Interviewer: A tyrosine on one helix of our target, a DUF4911 domain-containing protein from Veillonellaceae, sits among the heavy-chain loops of an antibody Fv.

The target is: MHEGEVYFQTERRYITYVVRILEGYEYLGVVTTSDPQLGIARVRATEDTKADVCAVLQSLAIPLQIAESPEDFVKKE

The starting antibody is: VH: QVQLVQSGAEVKKPGSSVKVSCKASGGTFRNYAIHWVRQAPGQGLEWMGGIFPLIDDTDYNQRFKGRVTITADESTSTAYMELSSLRSEDTAVYYCARAPYYYDGVGGFAYWGQGTLVTVSS VL: DIVMTQTPLSLSVTPGQPASISCRSSQSLLLLTGLNSLHWYLQKPGQSPQLLIYFASRRASGVPDRFSGSGSGTDFTLKISRVEAEDVGVYYCMQNRQFPFTFGQGTKLEIK

In silico complex, binder last:
């Protein structure tokens, strides 16, 4: 089964915020940093939890982008 | 169910400070950002800033030039907004607002306090 | 800062007639997901704002289906298919694409 990976971009300090939010939902996914200087991180979820991870990320009251790959963030300045 | 209850109306003199409270119930307090929005009489809504208790951090609208301090007390489930060096233009209703439950996929500010009128007059 | 411009600023409508409110942003609110970071609020007289539409087109819980939102990028529209007396108030669009979060000036809806 392929991993349900979700990439997000936000301000660097808010990566920690996302980590702590997802820890409160202990089975949704694990965050690893992809590019800390650009504020890009990856959530390693399962196929079953990917939709819930996206719903959580969309509902945060912070500026945040979600994408399928980290390259999608670099094209927008 | 989520409820945000704010402190009562205040009358202040120019140059003083005001501290408005917002007590949250429903859900785990530290999991949710509390934002502050004000509304001058007959005017629109203005975002002032927000606090993120999970990371002990804040963001502010720079229009207030450091006059706003937002804090939270997890033990009482209460957020506070303090506005210093008050001017007559700061007369407004001050609202606290919260994001929805994250797993619902809803955006924006789903929950609002009842508002606190702060009047600044000589 | 992203500037949000609403038109009209005031609207007087006969009950049962449609109403349409425009919101334009100075920068695109389109996210990579295809969602727009644009939300609509209604503030009824003497009340706090209430969430009406989120992500440009999705109705919040309990909002009647006569309310609909549309648009993408920089141009957004809130429509009320048949205005009722309880729809009176001020409508605000808001962006949370970036800090500072900003609101439109508001559109006051009145009954003729």
């Amino acid at each position: 089964m392929h991993e349900g990976e979700v990439y997000f971009q936000t301000e660097r300090r808010y990566i920690t915020y996302v980590v702590r939010i997802l820890e409160g939902y202990e089975y949704l996914g694990v965050v690893t940093t992809s590019d800390p200087q650009l504020g890009i991180a990856r959530v390693r979820a399962t196929e079953d939890t990917k939709a819930d991870v996206c719903a959580v990320l969309q509902s945060l009251a912070i500026p945040l982008q979600i994408a399928e790959s980290p390259e999608d963030f670099v094209k927008k300045e | 169910q989520v409820q945000l209850v704010q402190s009562g109306a205040e009358v202040k003199k120019p140059g003083s400070s005001v501290k408005v409270s917002c007590k949250a119930s429903g859900g785990t307090f530290r999991n949710y950002a509390i934002h502050w929005v004000r509304q001058a009489p007959g005017q629109g809504l203005e975002w002032m800033g927000g606090i993120f208790p999970l990371i002990d951090d804040t963001d502010y609208n720079q229009r207030f030039k450091g006059r706003v301090t937002i804090t939270a007390d997890e033990s009482t489930s209460t957020a506070y907004m303090e506005l210093s060096s008050l001017r007559s233009e700061d007369t407004a209703v001050y609202y606290c607002a919260r994001a929805p439950y994250y797993y619902d996929g809803v955006g924006g500010f789903a929950y609002w306090g009842q508002g606190t009128l702060v009047t600044v007059s000589s | 800062d992203i500037v949000m411009t609403q038109t009209p600023l005031s609207l007087s409508v006969t009950p049962g007639q449609p109403a349409s409110i425009s919101c334009r942003s100075s920068q695109s609110l389109l996210l990579l997901t295809g969602l727009n970071s644009l939300h609509w609020y209604l503030q009824k007289p003497g009340q706090s704002p209430q969430l009406l539409i989120y992500f440009a087109s999705r109705r919040a819980s309990g909002v009647p289906d006569r309310f609909s939102g549309s648009g993408s990028g920089t141009d957004f529209t809130l429509k009320i298919s048949r205005v009722e007396a309880e729809d009176v108030g001020v409508y605000y669009c808001m962006q949370n694409r970036q800090f500072p979060f900003t609101f439109g000036q508001g559109t006051k809806l009145e009954i003729k």

What surrounds that tyrosine?

Designer: All structures and outcomes here are computed predictions, and real binding may differ. Numbering sequentially along each chain, it is target Tyr17, flanked by heavy-chain Phe52, Leu54, Ile55 and Tyr102. Both antibody chains also meet the target's Ala61–Pro63 loop. Each variant is compared with the parent, the best design so far.

Interviewer: Sort heavy-chain A33M/F52Y by prediction: stronger binder, weaker binder, or no change.

Designer: Much weaker. In the parent, heavy-chain Phe52 in CDR-H2 nestles against target Tyr14, Tyr17 and Ile62, while heavy-chain Ala33 grazes target Tyr17. The variant has no reliable pose. Crowding is plausible, since both side chains grow.

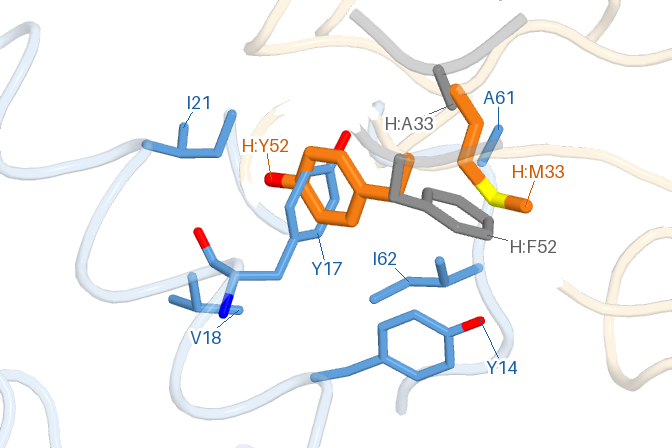
Heavy-chain A33M/F52Y laid onto the parent's pose near target Tyr14, Tyr17 and Ile62, with old side chains gray, new ones orange and target residues blue. Here and below, any dashes link polar atoms that lie close in one sampled model; the text counts only contacts that most of the models share.

Interviewer: Is heavy-chain F52Y/D57W a stronger binder?

Designer: No, it is predicted to be far weaker, and cannot be placed confidently. Tryptophan cannot replace heavy-chain Asp57's salt bridge to target Arg13. F52Y appears in both setbacks, but never alone.

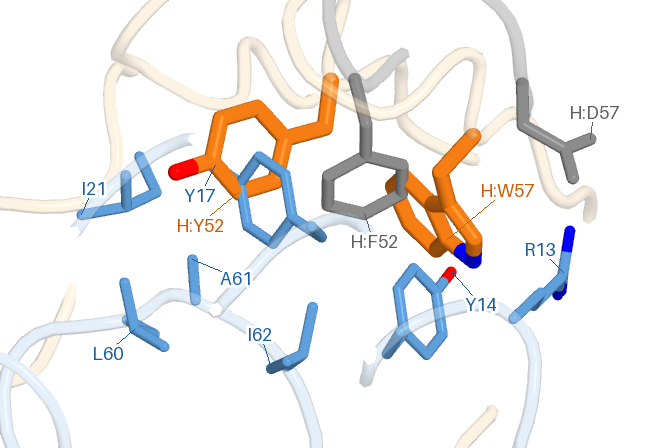
Heavy-chain F52Y/D57W on the parent's pose, near target Arg13, Tyr14 and Tyr17.

Interviewer: So if I introduce heavy-chain T58I with light-chain R97L, does binding go down?

Designer: Yes, predicted binding drops sharply, leaving no dependable pose. Heavy-chain Thr58 hydrogen-bonds to target Arg13 through its backbone, and light-chain Arg97 only brushes target Pro63 and Gln65, so the parent's contacts don't explain it.

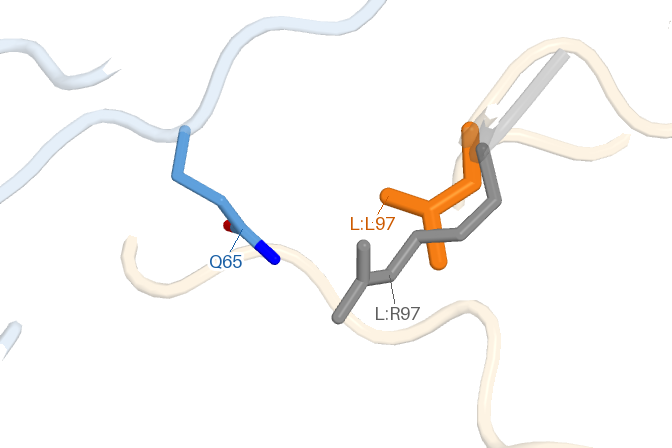
Light-chain R97L beside target Gln65.

Interviewer: Does heavy-chain H35R with light-chain N96Y weaken binding?

Designer: Yes, it is expected to, and the pose becomes uncertain. Heavy-chain His35 normally hydrogen-bonds to target Ala61's backbone, and light-chain Asn96 skims target Ile62 and Pro63. Bulkier replacements may not fit around that loop.

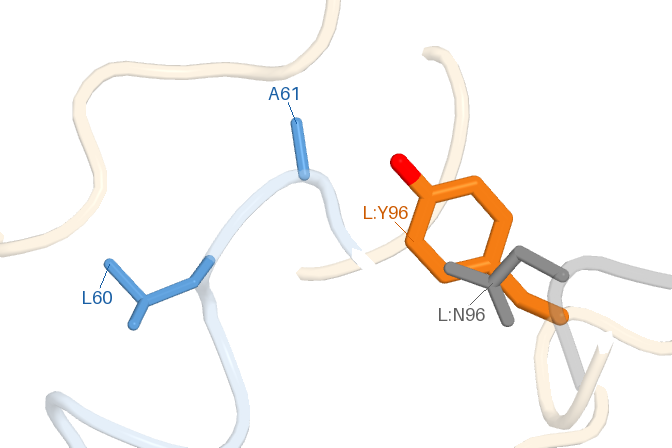
Light-chain N96Y beside target Leu60 and Ala61.

Interviewer: Where does heavy-chain A99P with light-chain T33N land relative to the parent?

Designer: Above it in the predictions, so both carry forward. Heavy-chain Pro99 rests against target Ala61, which alanine hardly reaches, and may stiffen CDR-H3. Light-chain Asn33 loosens threonine's contact with target Ile66. Elsewhere, heavy-chain Gly105 gains a backbone hydrogen bond to target Gln58, and light-chain Arg97 settles against target Gln65.

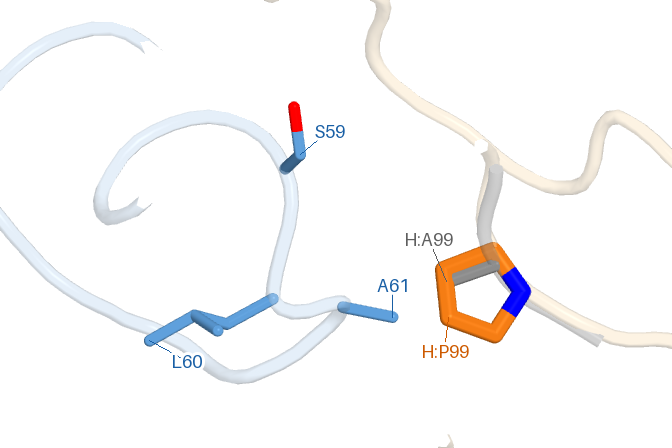
Heavy-chain A99P beside target Ser59, Leu60 and Ala61.

Interviewer: Categorise heavy-chain G105M/V106I: affinity-enhancing, affinity-reducing, or affinity-neutral.

Designer: Strongly affinity-reducing, as modelled, with no trustworthy pose. Both original CDR-H3 residues make backbone hydrogen bonds to target Ser59, and larger side chains may disturb that close approach.

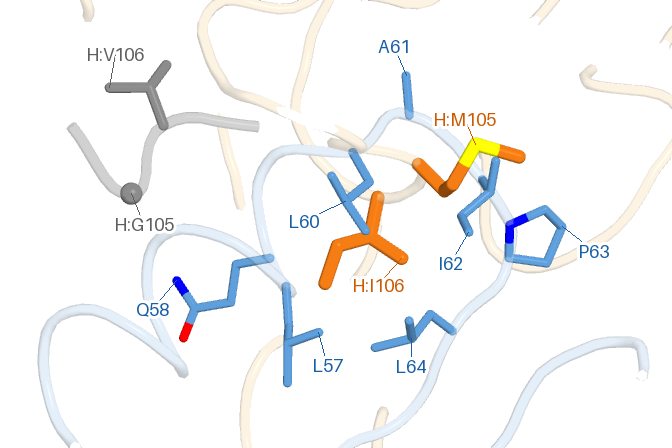
Heavy-chain G105M/V106I on the parent's pose, near target Gln58, Leu60 and Ala61.

Interviewer: Which bin for heavy-chain L54E with light-chain F55T: stronger, weaker, or no change?

Designer: Far weaker by prediction, and its placement is unresolved. Heavy-chain Leu54 lies against target Tyr17, Arg20 and Ile21, and light-chain Phe55 covers target Gln58. Burying a charge, removing the ring, or both could be costly.

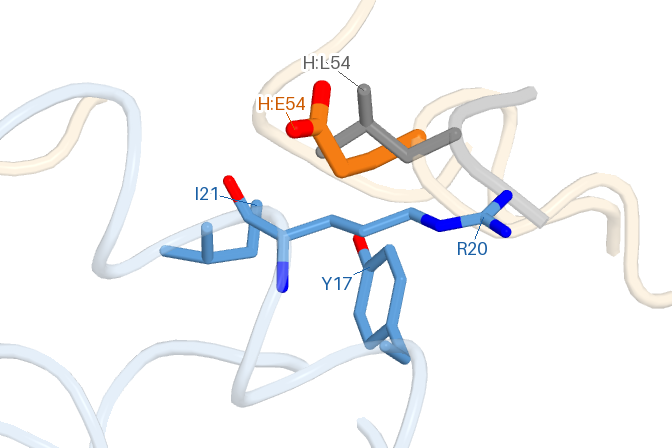
Heavy-chain L54E on the parent's pose, near target Tyr17, Arg20 and Ile21.

Interviewer: Is heavy-chain N31L/A33K a stronger binder?

Designer: No, computed binding is much weaker, without a convincing pose. Both CDR-H1 positions adjoin target Tyr17, the asparagine through a backbone hydrogen bond. Lysine, like methionine earlier, may need more room than alanine's position offers.

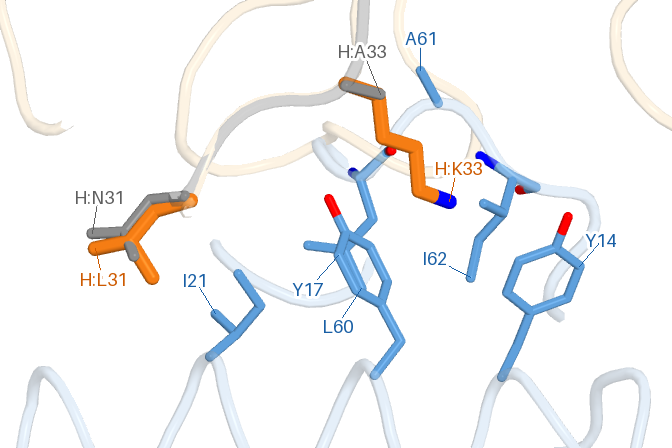
Heavy-chain N31L/A33K on the parent's pose, near target Tyr17 and Ile21.

Interviewer: If I introduce light-chain N33T/R97L, does binding go down?

Designer: Yes, predicted binding falls steeply. The restored threonine regains target Ile66, but leucine gives up arginine's packing against target Gln65. Light-chain Leu31 also loses that glutamine, and heavy-chain Gly105 its bond to target Ser59. R97L is suspect after both its appearances, though never isolated.

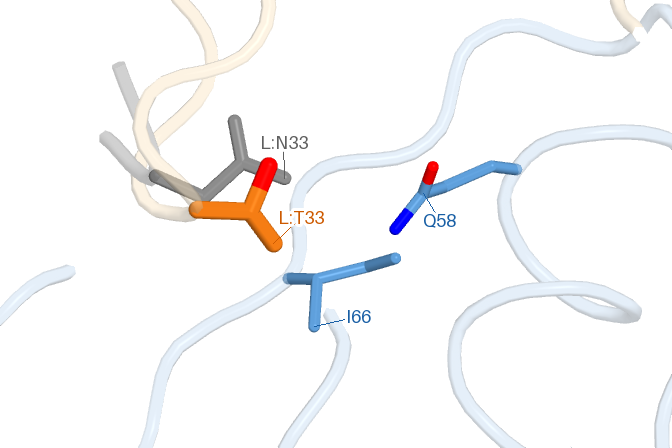
Light-chain N33T beside target Gln58 and Ile66.

Interviewer: Does light-chain L32I/R97K weaken binding?

Designer: No, it is predicted to strengthen it, and this becomes the parent. In CDR-L1, isoleucine keeps leucine's backbone hydrogen bond to target Gln65 and its packing against target Gln65, Asp72 and Phe73. The lysine makes only glancing contact. Light-chain Asn33 closes on target Ile66, while light-chain Leu35 leaves target Gln58. These exchanges don't clearly explain the gain.

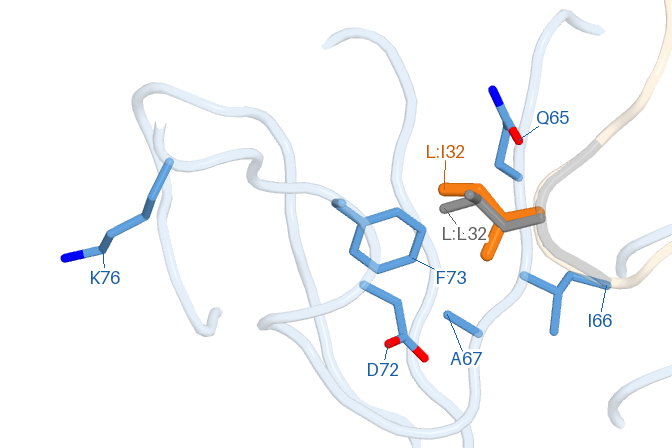
Light-chain L32I beside target Gln65, Asp72 and Phe73.

Interviewer: Where does heavy-chain T58I with light-chain I32T land?

Designer: Far below the parent, as computed, with no settled pose. Threonine offers less nonpolar surface than light-chain Ile32 presents to target Phe73. But heavy-chain T58I, beside target Arg13, also features in an earlier loss, so either could be responsible.

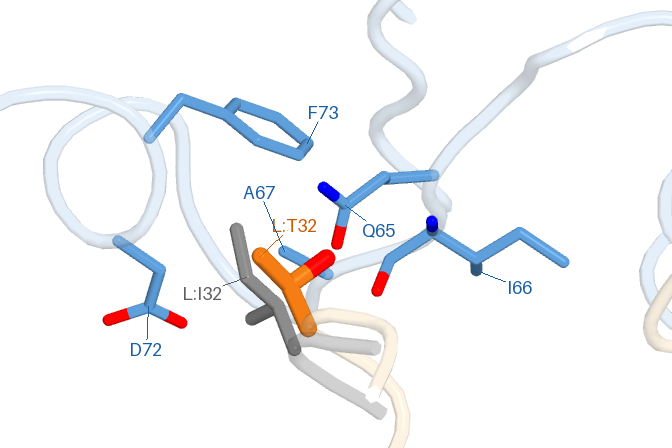
Light-chain I32T on the parent's pose, near target Gln65, Asp72 and Phe73.

Interviewer: Categorise heavy-chain Y101F/G107P: affinity-enhancing, reducing, or neutral.

Designer: Affinity-enhancing in the model, so both are kept. These CDR-H3 positions only skirt target Gln58 and Ser59, before and after. Packing grows elsewhere: heavy-chain His35 against target Ala61, and light-chain Phe99 and Phe101 against target Ile62. Backbone hydrogen bonds to target Tyr17 and Ser59 are lost. Perhaps a stiffer loop seats its neighbours better.

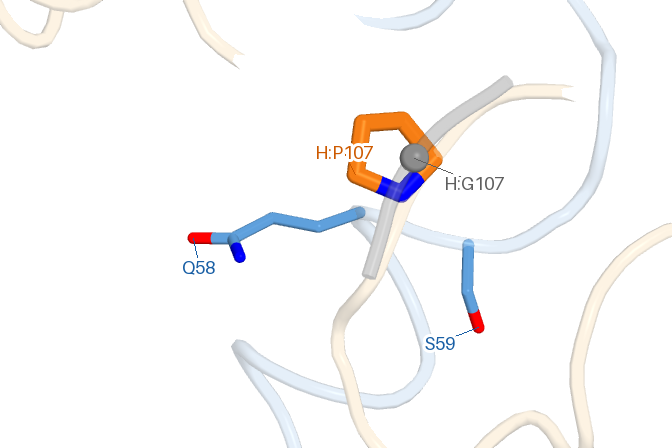
Heavy-chain G107P beside target Gln58 and Ser59.

Interviewer: Sort heavy-chain N31M/T58D: stronger, weaker, or no change.

Designer: Essentially no predicted change, so the parent stays. Methionine adds packing against target Ile21 and Tyr25, and aspartate keeps threonine's backbone bond to target Arg13. Extra contact need not improve a design.

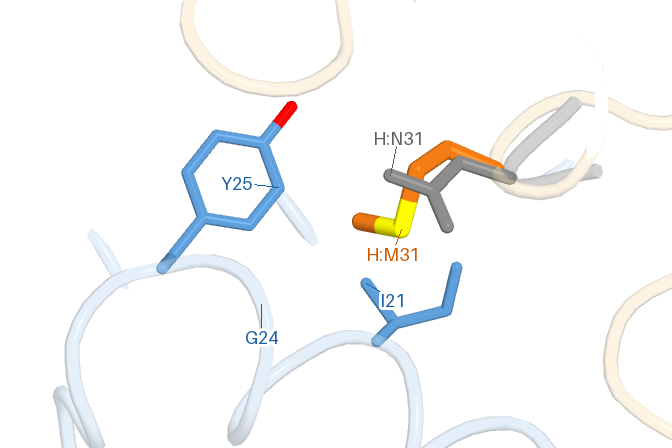
Heavy-chain N31M beside target Ile21, Gly24 and Tyr25.

Interviewer: Is heavy-chain F52W with light-chain F99Y a stronger binder?

Designer: No, it is expected to be much weaker. Tryptophan keeps phenylalanine's partners, while light-chain Tyr99 trades packing against target Tyr14 and Ile62 for a hydrogen bond to the former. Light-chain Phe101 loses target Ala61, and heavy-chain Ile55 loses target Thr16. Backbone bonds to target Ser59 return, but apparently cannot offset the disturbed packing.

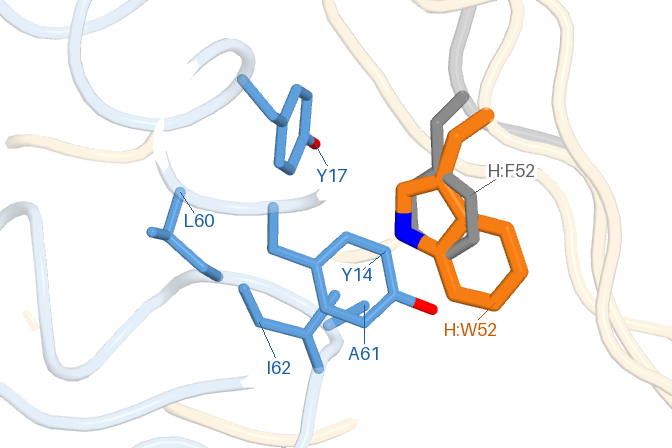
Heavy-chain F52W beside target Tyr14, Tyr17 and Ile62.

Interviewer: So with heavy-chain N31I/F52M, does binding go down?

Designer: No, modelled binding holds about steady, and the parent is retained. Isoleucine gains a backbone hydrogen bond to target Tyr17. Methionine keeps target Tyr14 and Tyr17 but loses target Ile62, and neighbouring CDR-H2 packing thins. A flexible nonpolar side chain seems tolerable here, at least in this pairing.

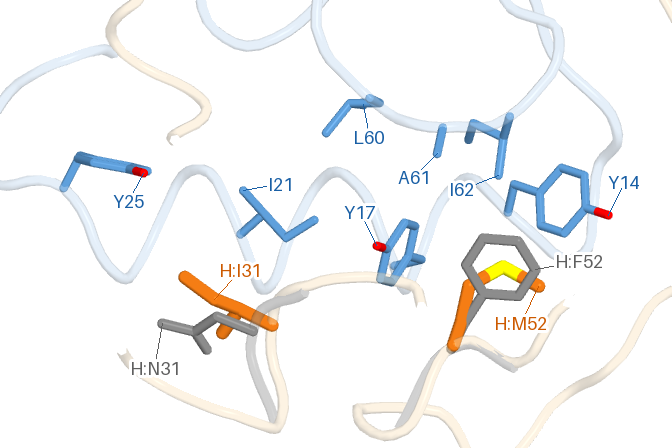
Heavy-chain N31I/F52M beside target Tyr14, Tyr17 and Ile62.

Interviewer: Does heavy-chain N31D with light-chain F101Y weaken binding?

Designer: No, predicted binding looks unaffected, and neither is adopted. Aspartate makes a backbone hydrogen bond to target Tyr17. The new tyrosine hydrogen-bonds to the backbone of target Ala61 and Ile62 instead of packing there, and light-chain Phe99 loses target Ile62. Gains and losses may cancel.

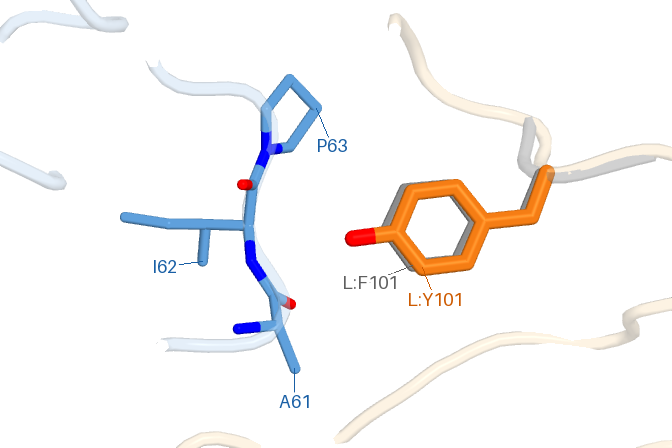
Light-chain F101Y beside target Ala61, Ile62 and Pro63.

Interviewer: Which design comes out best?

Designer: The one carrying heavy-chain A99P/Y101F/G107P and light-chain L32I/T33N/R97K. It is predicted to be far better than the start, with moderate confidence in its interface.

Its sequence is: VH: QVQLVQSGAEVKKPGSSVKVSCKASGGTFRNYAIHWVRQAPGQGLEWMGGIFPLIDDTDYNQRFKGRVTITADESTSTAYMELSSLRSEDTAVYYCARPPFYYDGVPGFAYWGQGTLVTVSS VL: DIVMTQTPLSLSVTPGQPASISCRSSQSLLLINGLNSLHWYLQKPGQSPQLLIYFASRRASGVPDRFSGSGSGTDFTLKISRVEAEDVGVYYCMQNKQFPFTFGQGTKLEIK

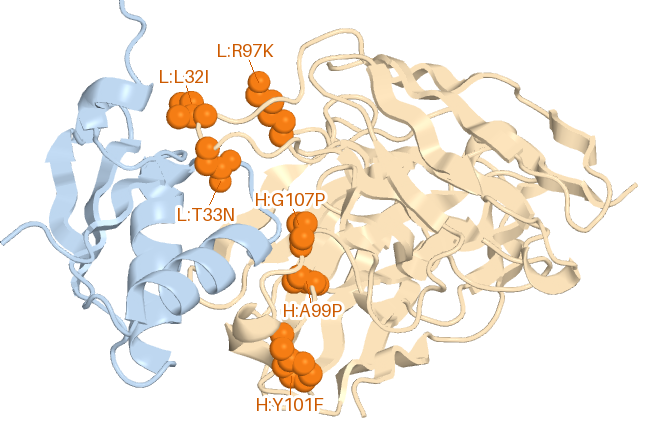
The final complex, target pale blue and binder pale orange, with side chains that differ from the start as orange spheres.

Interviewer: What does this target want from a binder?

Designer: The predictions favor nonpolar heavy-chain Phe52, Leu54 and Ile55 along the target's Tyr14–Ile21 stretch, acidic heavy-chain Asp57 and Asp59 beside target Arg13, and heavy-chain Tyr102 hydrogen-bonding to target Tyr17. The target's Ala61–Pro63 loop suits heavy-chain His35 and Pro99 with aromatic light-chain Phe99 and Phe101, while target Phe73 suits an aliphatic residue at light-chain 32. Variants with prolines at heavy-chain 99 and 107 fare well.

They argue against enlarging heavy-chain 33, 35, 52, 105 or 106, charging heavy-chain 54, and introducing heavy-chain T58I or light-chain R97L. Because the substitutions come in pairs, each single-position preference remains an inference.